Engineer: The site on this bacterial histidine kinase centres on a leucine flanked by acidic loops, and the design facing it is a 65-residue minibinder.

Target: MLVGDLMDRDLTAVSPETTVAEAVEIMAGHRISGVPVVDEEGRILGFLSEKDVIRAALPGYFDLLQDSSFLPDYGQFRKRLQRVTLERVDKYMKGDVIVFEEQDTDLHAAMVLISRNLKRAPVVRDGVFSGVISRADLLDYILHSREEPSD

Starting binder: MRRFTRRERKAIRRTLSAIRFYAGLLSKIARRMASGKAKRNALAAFRKLLRRFEEAVAELERLLQ

In silico complex, binder last:
């Protein structure tokens, strides 16, 4: 099986100037934990995950408390998160994105996702975003595509 | 019969998502070309994205049969 046969063809993506708030709403609405960031030609520039957003609110918060004599509370975390969500996604996205081609094999994609500890990655065709492959998609194929039925 | 299965509805949503995605990119490239700010390969990119848009529309038509 090829990645193009198993990938999710929902082309939900954002542009680099999209706000983090908008990206989070898109992720929530589509029930996905991350979204590709693409340029005007549909090429992958990066990937923004829920973890990236949360981490952005934490490091700055902890850095301001350098002495650690002042522990953060939920209210300060929420205020920091609110500020982060007003920023552009290109400020917080991961730029070193693992990207697959549609003609990559399912085994190759599985090995890379596992070895890099990734749940999902974008897929391209001729350099343009065409889908998303995940470990869940690969597992779902394995569990439901074996020759079980018949008579 | 016009009832769609859950699997068919999912495919329709995915195809509509692709149509919106390609239309958005085509619009952005067209706007840049109209304003004189198009990149060197804008026409080639536009043609590639238009082909993908057309493929997605054809797929939607197939799914709605």
């Amino acid at each position: 099986m090829l990645v193009g046969d198993l990938m999710d063809r929902d082309l939900t993506a954002v542009s680099p100037e999209t706000t983090v708030a908008e990206a989070v709403e898109i992720m929530a609405g589509h029930r996905i934990s991350g979204v590709p960031v693409v340029d005007e030609e549909g090429r992958i520039l990066g990937f923004l995950s829920e973890k990236d957003v949360i981490r952005a609110a934490l490091p700055g918060y902890f850095d301001l408390l350098q002495d650690s004599s002042f522990l953060p509370d939920y209210g300060q975390f929420r205020k920091r998160l609110q500020r982060v969500t007003l920023e552009r996604v290109d400020k917080y996205m991961k730029g070193d994105v693992i990207v697959f081609e549609e003609q990559d094999t399912d085994l190759h994609a599985a090995m890379v996702l596992i070895s890099r500890n990734l749940k999902r990655a974008p897929v391209v065709r001729d350099g343009v975003f065409s889908g998303v492959i995940s470990r869940a998609d690969l597992l779902d194929y394995i569990l439901h595509s074996r020759e079980e039925p018949s008579d | 019969m016009r009832r769609f299965t859950r699997r068919e509805r999912k495919a329709i949503r995915r195809t509509l998502s692709a149509i919106r995605f390609y239309a958005g990119l085509l619009s952005k490239i067209a706007r840049r070309m109209a304003s004189g700010k198009a990149k060197r390969n804008a026409l080639a990119a536009f043609r590639k994205l238009l082909r993908r848009f057309e493929e997605a529309v054809a797929e939607l038509e197939r799914l709605l049969q």

How do they meet?

Analyst: Binder helix 1 lies across that leucine, target L11, reaching from target D8 to E40. Helix 2 meets target E41 and the stretch from R125 to V128. All structures and effects here come from computation, not experiment. Each mutant is compared with the parent sequence, the best design so far, and replaces it only if it does better.

Engineer: Binder R52K: good idea or bad idea for binding?

Analyst: Bad idea; predicted binding drops. R52, on helix 2, hydrogen-bonds to the backbone of target R125 and V128 and forms a salt bridge with D126. The mutant has no reliable pose, but lysine probably cannot reproduce the spread of bonds that arginine's broad tip allows.

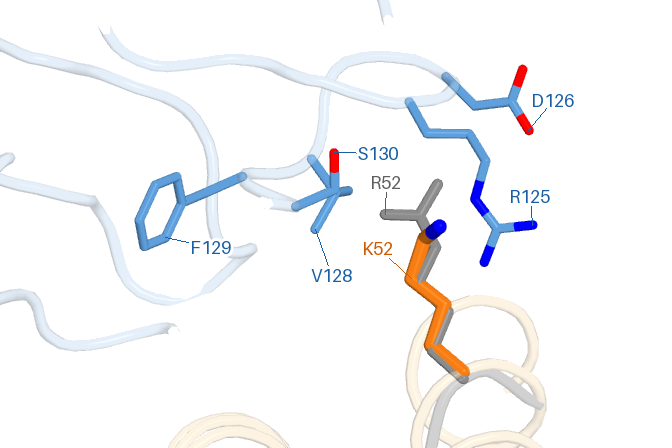
R52K overlaid on the parent pose near target R125, D126 and V128, with the old side chain gray, the new one orange and target residues blue. The close-ups each come from a single predicted structure, whose polar contacts are dashed; the text goes by what most predictions agree on, which may be fewer bonds.

Engineer: Would swapping the parent sequence for A18E/L49F improve our hit?

Analyst: No, a predicted setback. Binder A18 rests on target L11, and binder L49 on target E41. The mutant's placement is uncertain, and either charge beside the leucine or extra bulk on helix 2 could be responsible.

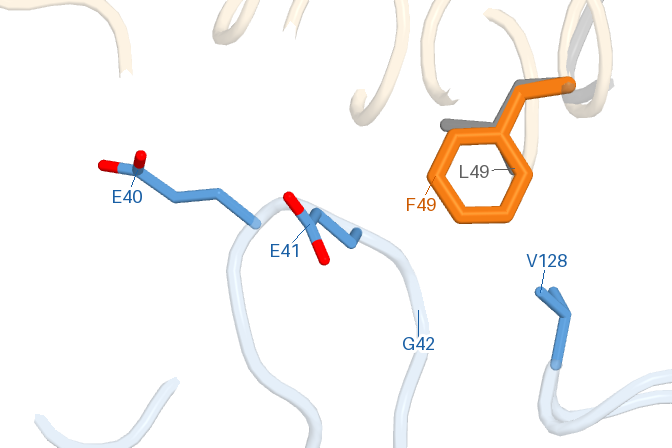
L49F overlaid on the parent pose near target E40, E41 and V128.

Engineer: Could R14D boost affinity?

Analyst: Yes, a large boost is predicted, and R14D is carried forward. This helix 1 position trades salt bridges with target D8 and D10 for like-charge proximity, while still touching R9 and D10. Binder K10 now pairs with target D8. An acid may sit better beside target R9, but the contacts don't fully explain so large a gain.

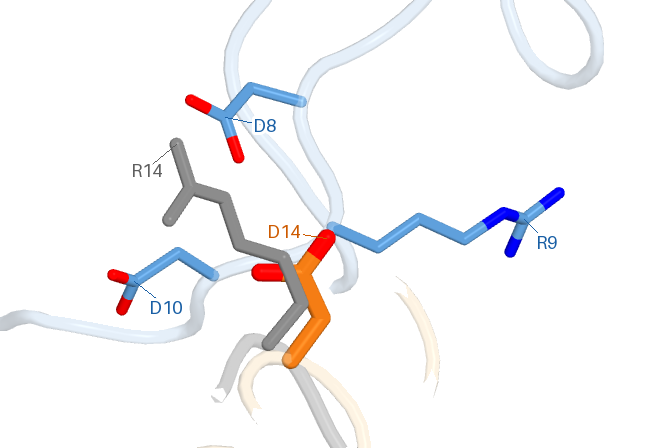
R14D beside target D8, R9 and D10.

Engineer: Is binding diminished in F21E?

Analyst: Yes, greatly diminished in the prediction, with no dependable pose. Binder F21, midway along helix 1, covers target L11, V38 and F129. Burying glutamate on that hydrophobic patch would presumably strip water from its charge without compensation.

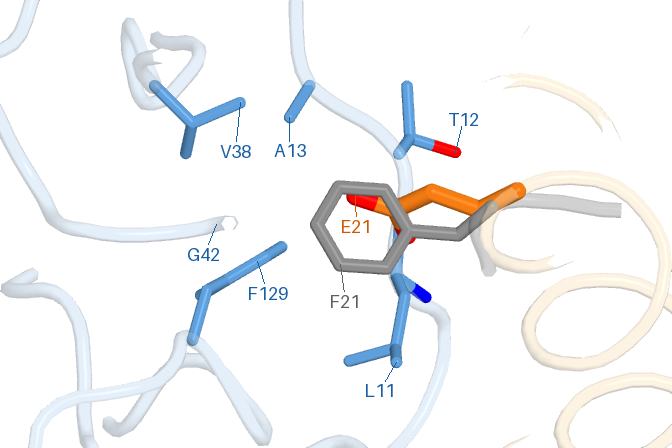
F21E overlaid on the parent pose near target L11, V38 and F129.

Engineer: Is I29K/R52W favourable or unfavourable?

Analyst: Strongly unfavourable, as modelled. Binder I29 only grazes target E40, whereas binder R52 engages target R125, D126 and V128. Tryptophan cannot keep the salt bridge, but with paired substitutions and no trustworthy pose, the blame stays unassigned.

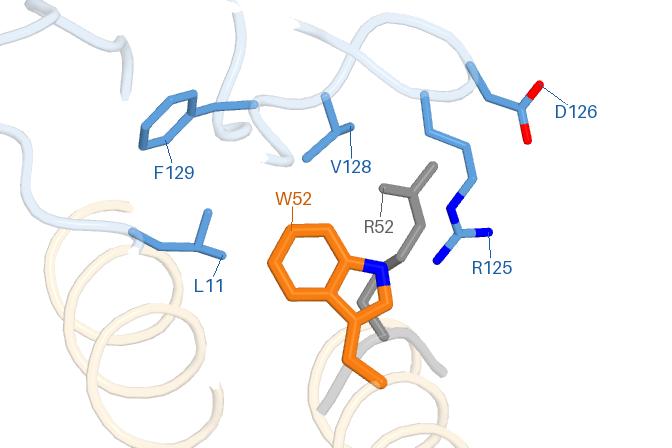
R52W overlaid on the parent pose near target R125, D126 and V128.

Engineer: L25H: good idea or bad?

Analyst: Bad; computed affinity falls. Binder L25, on helix 1, leans against target E40. Histidine keeps that contact and adds hydrogen bonds to the backbone of target D39 and E40. Binder F21 also reaches target G42, while binder R52 leaves target V128. The new bonds may not repay the cost of pulling a polar ring out of water.

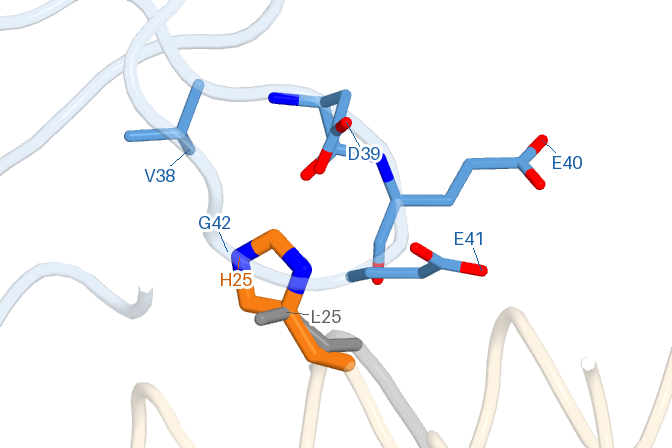
L25H beside target D39, E40 and G42.

Engineer: Would D14W/F21E improve on the parent sequence?

Analyst: No, a major predicted setback, with no clear placement. The binder loses its aspartate beside target R9 and D10, and its ring over target L11. F21E alone is already very damaging, so this says little about tryptophan at position 14.

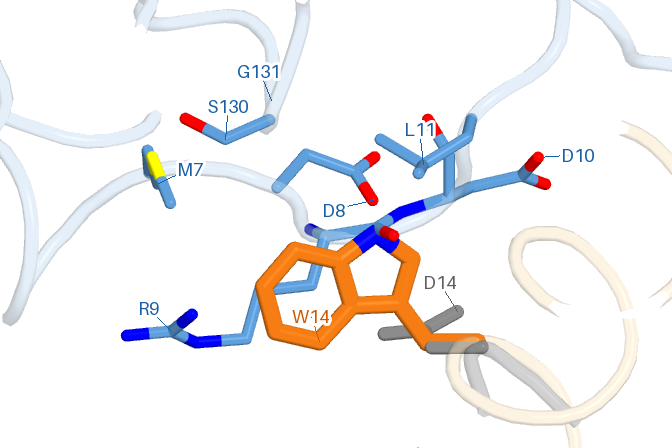
D14W overlaid on the parent pose near target D8, R9 and D10.

Engineer: Could D14E/Y22F strengthen binding?

Analyst: Yes, stronger binding is expected, and both substitutions join the parent sequence. The longer binder E14 hydrogen-bonds to target R9's backbone and moves clear of D10. Binder F22, lacking tyrosine's hydroxyl, keeps target L11 and adds V128, which binder L49 now touches too. These gains apparently outweigh lost polar links from binder K10, S17 and R52 to target D8, D10 and D126, respectively. Neither substitution can be credited alone.

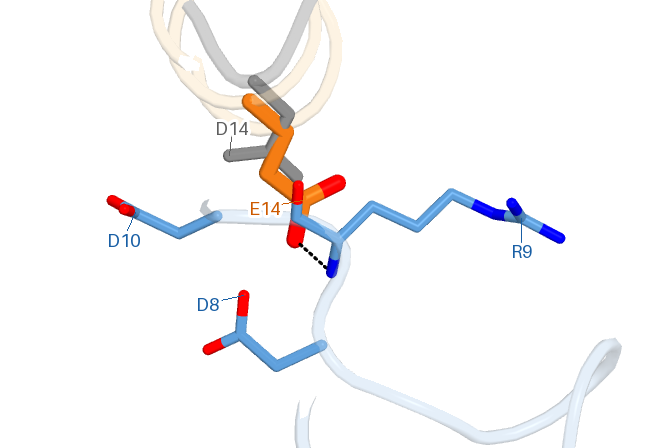
D14E beside target D8, R9 and D10.

Engineer: Does L25Y/N41H diminish binding?

Analyst: Yes, predicted binding falls sharply, and the pose is unresolved. Binder L25 meets target E40, while binder N41 sits in a loop without lasting target contact. Tyrosine crowding the target's loop is plausible but unproven.

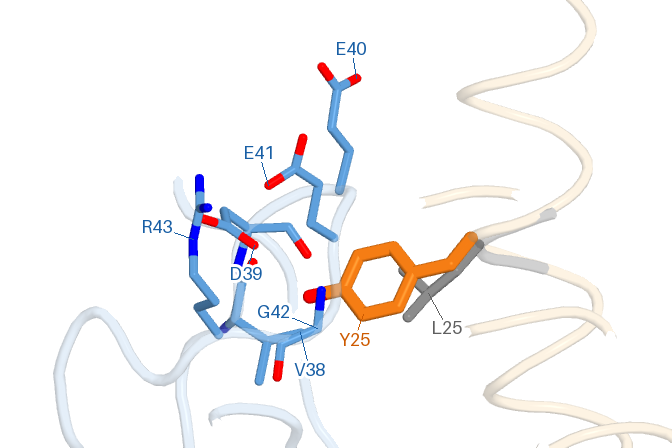
L25Y overlaid on the parent pose near target D39, E40 and E41.

Engineer: State whether L25E is favourable or unfavourable.

Analyst: Highly unfavourable, by computation. No convincing pose emerges, but replacing the binder's leucine with an acid beside target D39, E40 and E41 probably causes repulsion.

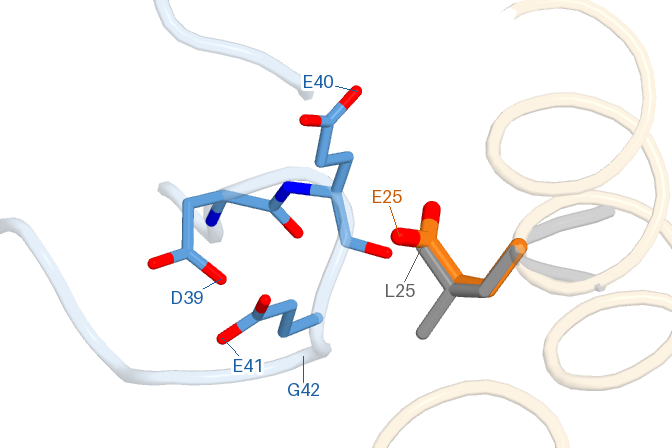
L25E overlaid on the parent pose near target D39, E40 and E41.

Engineer: Is S17Y/L25S a good idea?

Analyst: No; modelled binding plunges, and the placement is unclear. Binder S17, on helix 1, touches target D10 and hydrogen-bonds to L11's backbone. Tyrosine may not fit there, and serine at binder position 25 may be too short to cover target E40.

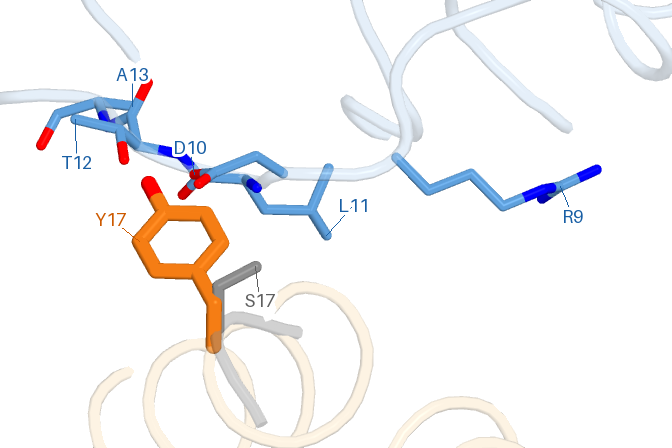
S17Y overlaid on the parent pose near target D10, L11 and T12.

Engineer: Would switching to S17D/L25Y be an improvement?

Analyst: No, a large setback is predicted, without a reliable pose. Aspartate would bring negative charge where the binder's serine meets target D10, and tyrosine would add bulk against target E40. Either could hurt.

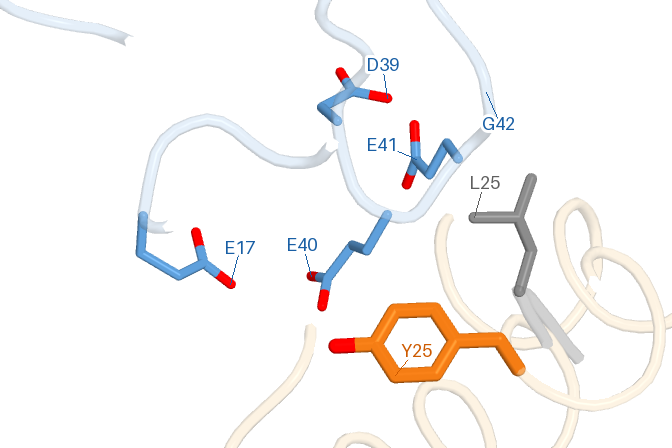
L25Y overlaid on the parent pose near target E17, D39 and E40.

Engineer: Could F21W/I29V raise affinity?

Analyst: No, it is expected to lower it greatly. Binder F21 sits against target L11, V38 and F129, while binder I29 hardly reaches target E40. Tryptophan may be too large for that patch, though the pose is uncertain and the valine's share unknown.

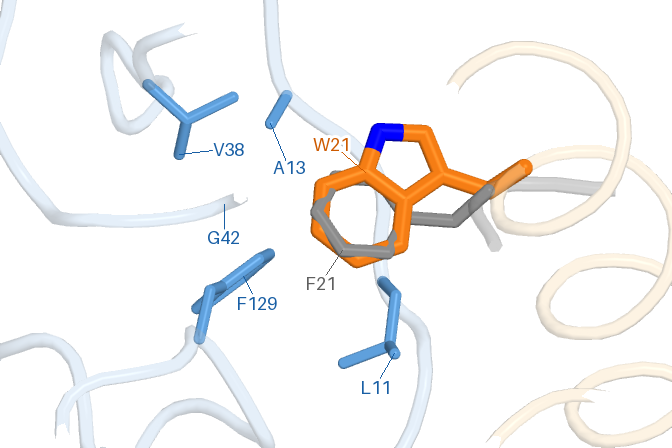
F21W overlaid on the parent pose near target L11, V38 and F129.

Engineer: Is binding weaker with E14Y/L49R?

Analyst: Yes, far weaker in the model, with no settled pose. Binder E14's bond to target R9's backbone is at risk, and arginine brings charge where binder L49 lies against target E41 and V128. Their effects can't be separated.

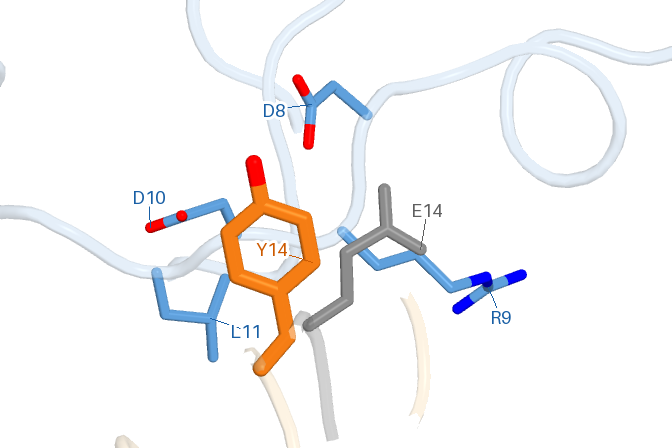
E14Y overlaid on the parent pose near target D8, R9 and D10.

Engineer: E14R/S17R: favourable or unfavourable?

Analyst: Very unfavourable, according to the prediction. Binder E14 and S17 bond to the backbone of target R9 and L11, and their replacements can't be placed with confidence. Arginines look complementary to target D8 and D10, but close fit may matter more here than net charge.

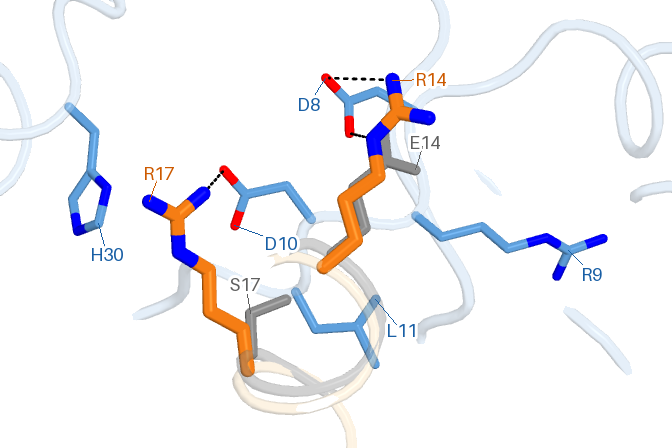
E14R/S17R with target D8, R9, D10 and L11.

Engineer: E14D/A18Q: good idea or bad?

Analyst: Good idea; predicted affinity rises, and both are carried forward. Binder Q18 keeps alanine's contact with target L11 and bonds to R9's backbone, a link that position 14 gives up. Binder D14 again lies near target D10, while binder K10 regains its salt bridge with target D8, and binder S17 its hydrogen bond to target D10. The substitutions may cooperate, but neither is isolated.

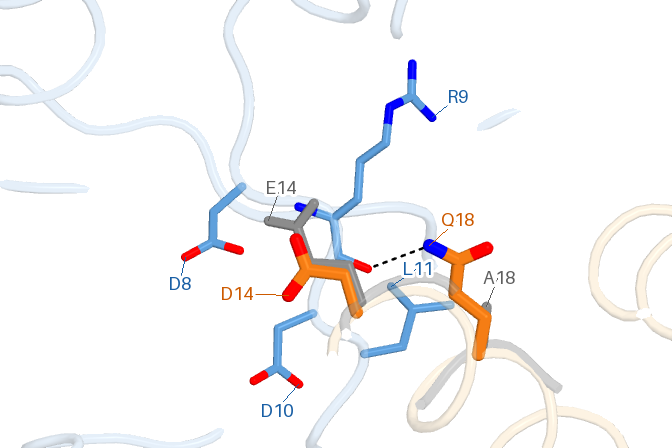
E14D/A18Q beside target D8, R9, D10 and L11.

Engineer: Would replacing the parent sequence with D14Q/L25N help?

Analyst: No, a severe computed setback. Binder Q14 hydrogen-bonds to target D8, and binder N25 to target E40's backbone. Binder F21 and K28 also gain contact with target G42 and E40, respectively, but binder K10's salt bridge disappears. Losing that bridge or leucine's nonpolar surface may outweigh the additions; the contacts alone don't explain the size of the drop.

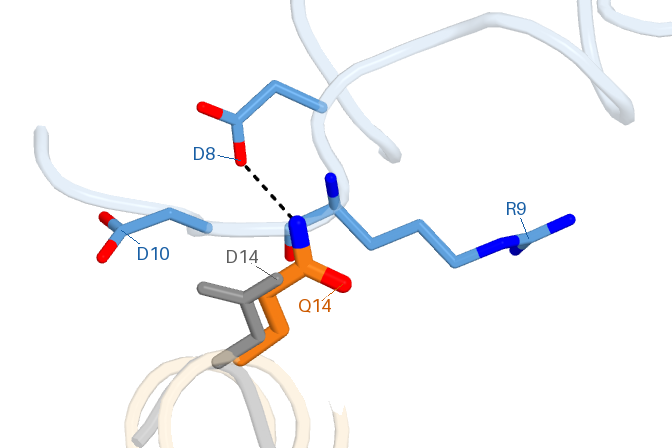
D14Q beside target D8, R9 and D10.

Engineer: Could K10S/F21Y boost binding?

Analyst: No, a steep reduction is predicted, with no dependable placement. Serine cannot keep binder K10's salt bridge to target D8, and tyrosine brings a hydroxyl toward hydrophobic target L11, V38 and F129. Both may contribute.

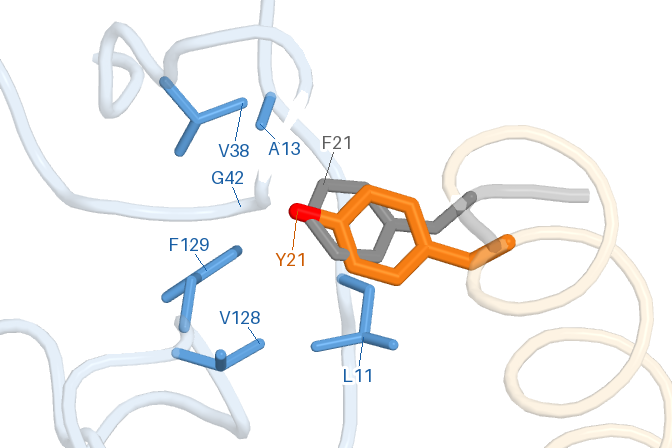
F21Y overlaid on the parent pose near target L11, V38 and F129.

Engineer: Which design comes out best overall?

Analyst: The starting binder with R14D/A18Q/Y22F. Its interface is confidently modelled, and it is predicted to bind far better than the start.

Its sequence: MRRFTRRERKAIRDTLSQIRFFAGLLSKIARRMASGKAKRNALAAFRKLLRRFEEAVAELERLLQ

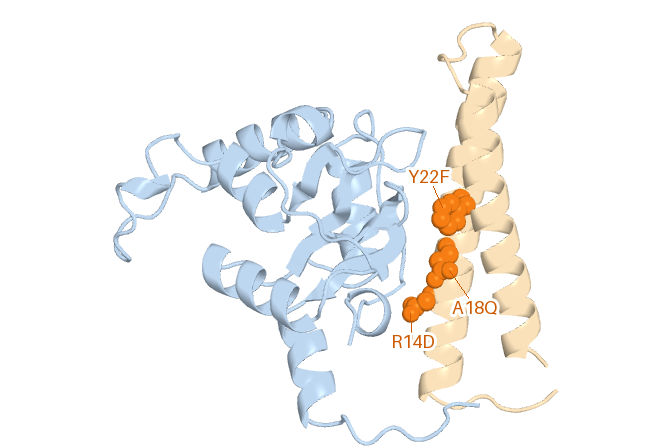
The whole final complex, with the target pale blue, the binder pale orange and the side chains of R14D/A18Q/Y22F as orange spheres.

Engineer: What does this target want from a binder?

Analyst: The predictions favour a hydrophobic centre: binder F21 over target L11, V38 and F129, with binder F22 and L49 reaching target V128. Binder position 25 prefers leucine to histidine or glutamate, even though it faces charged target E40.

Around that centre they favour polar side chains that reach the target's backbone: a small serine at binder 17, glutamine at 18 alongside aspartate at 14, and arginine rather than lysine at 52. Salt bridges line the rim, from binder K10 to target D8, binder R32 and K39 to target E40, and binder E55 to target R125.

They argue against acids at binder 21 or 25 and arginine at 14. Larger rings at 21, tyrosine at 25, and bulk or charge at 17 also look risky, though that evidence comes only from paired substitutions. Neither an extra hydrogen bond nor an opposite charge guarantees better predicted binding.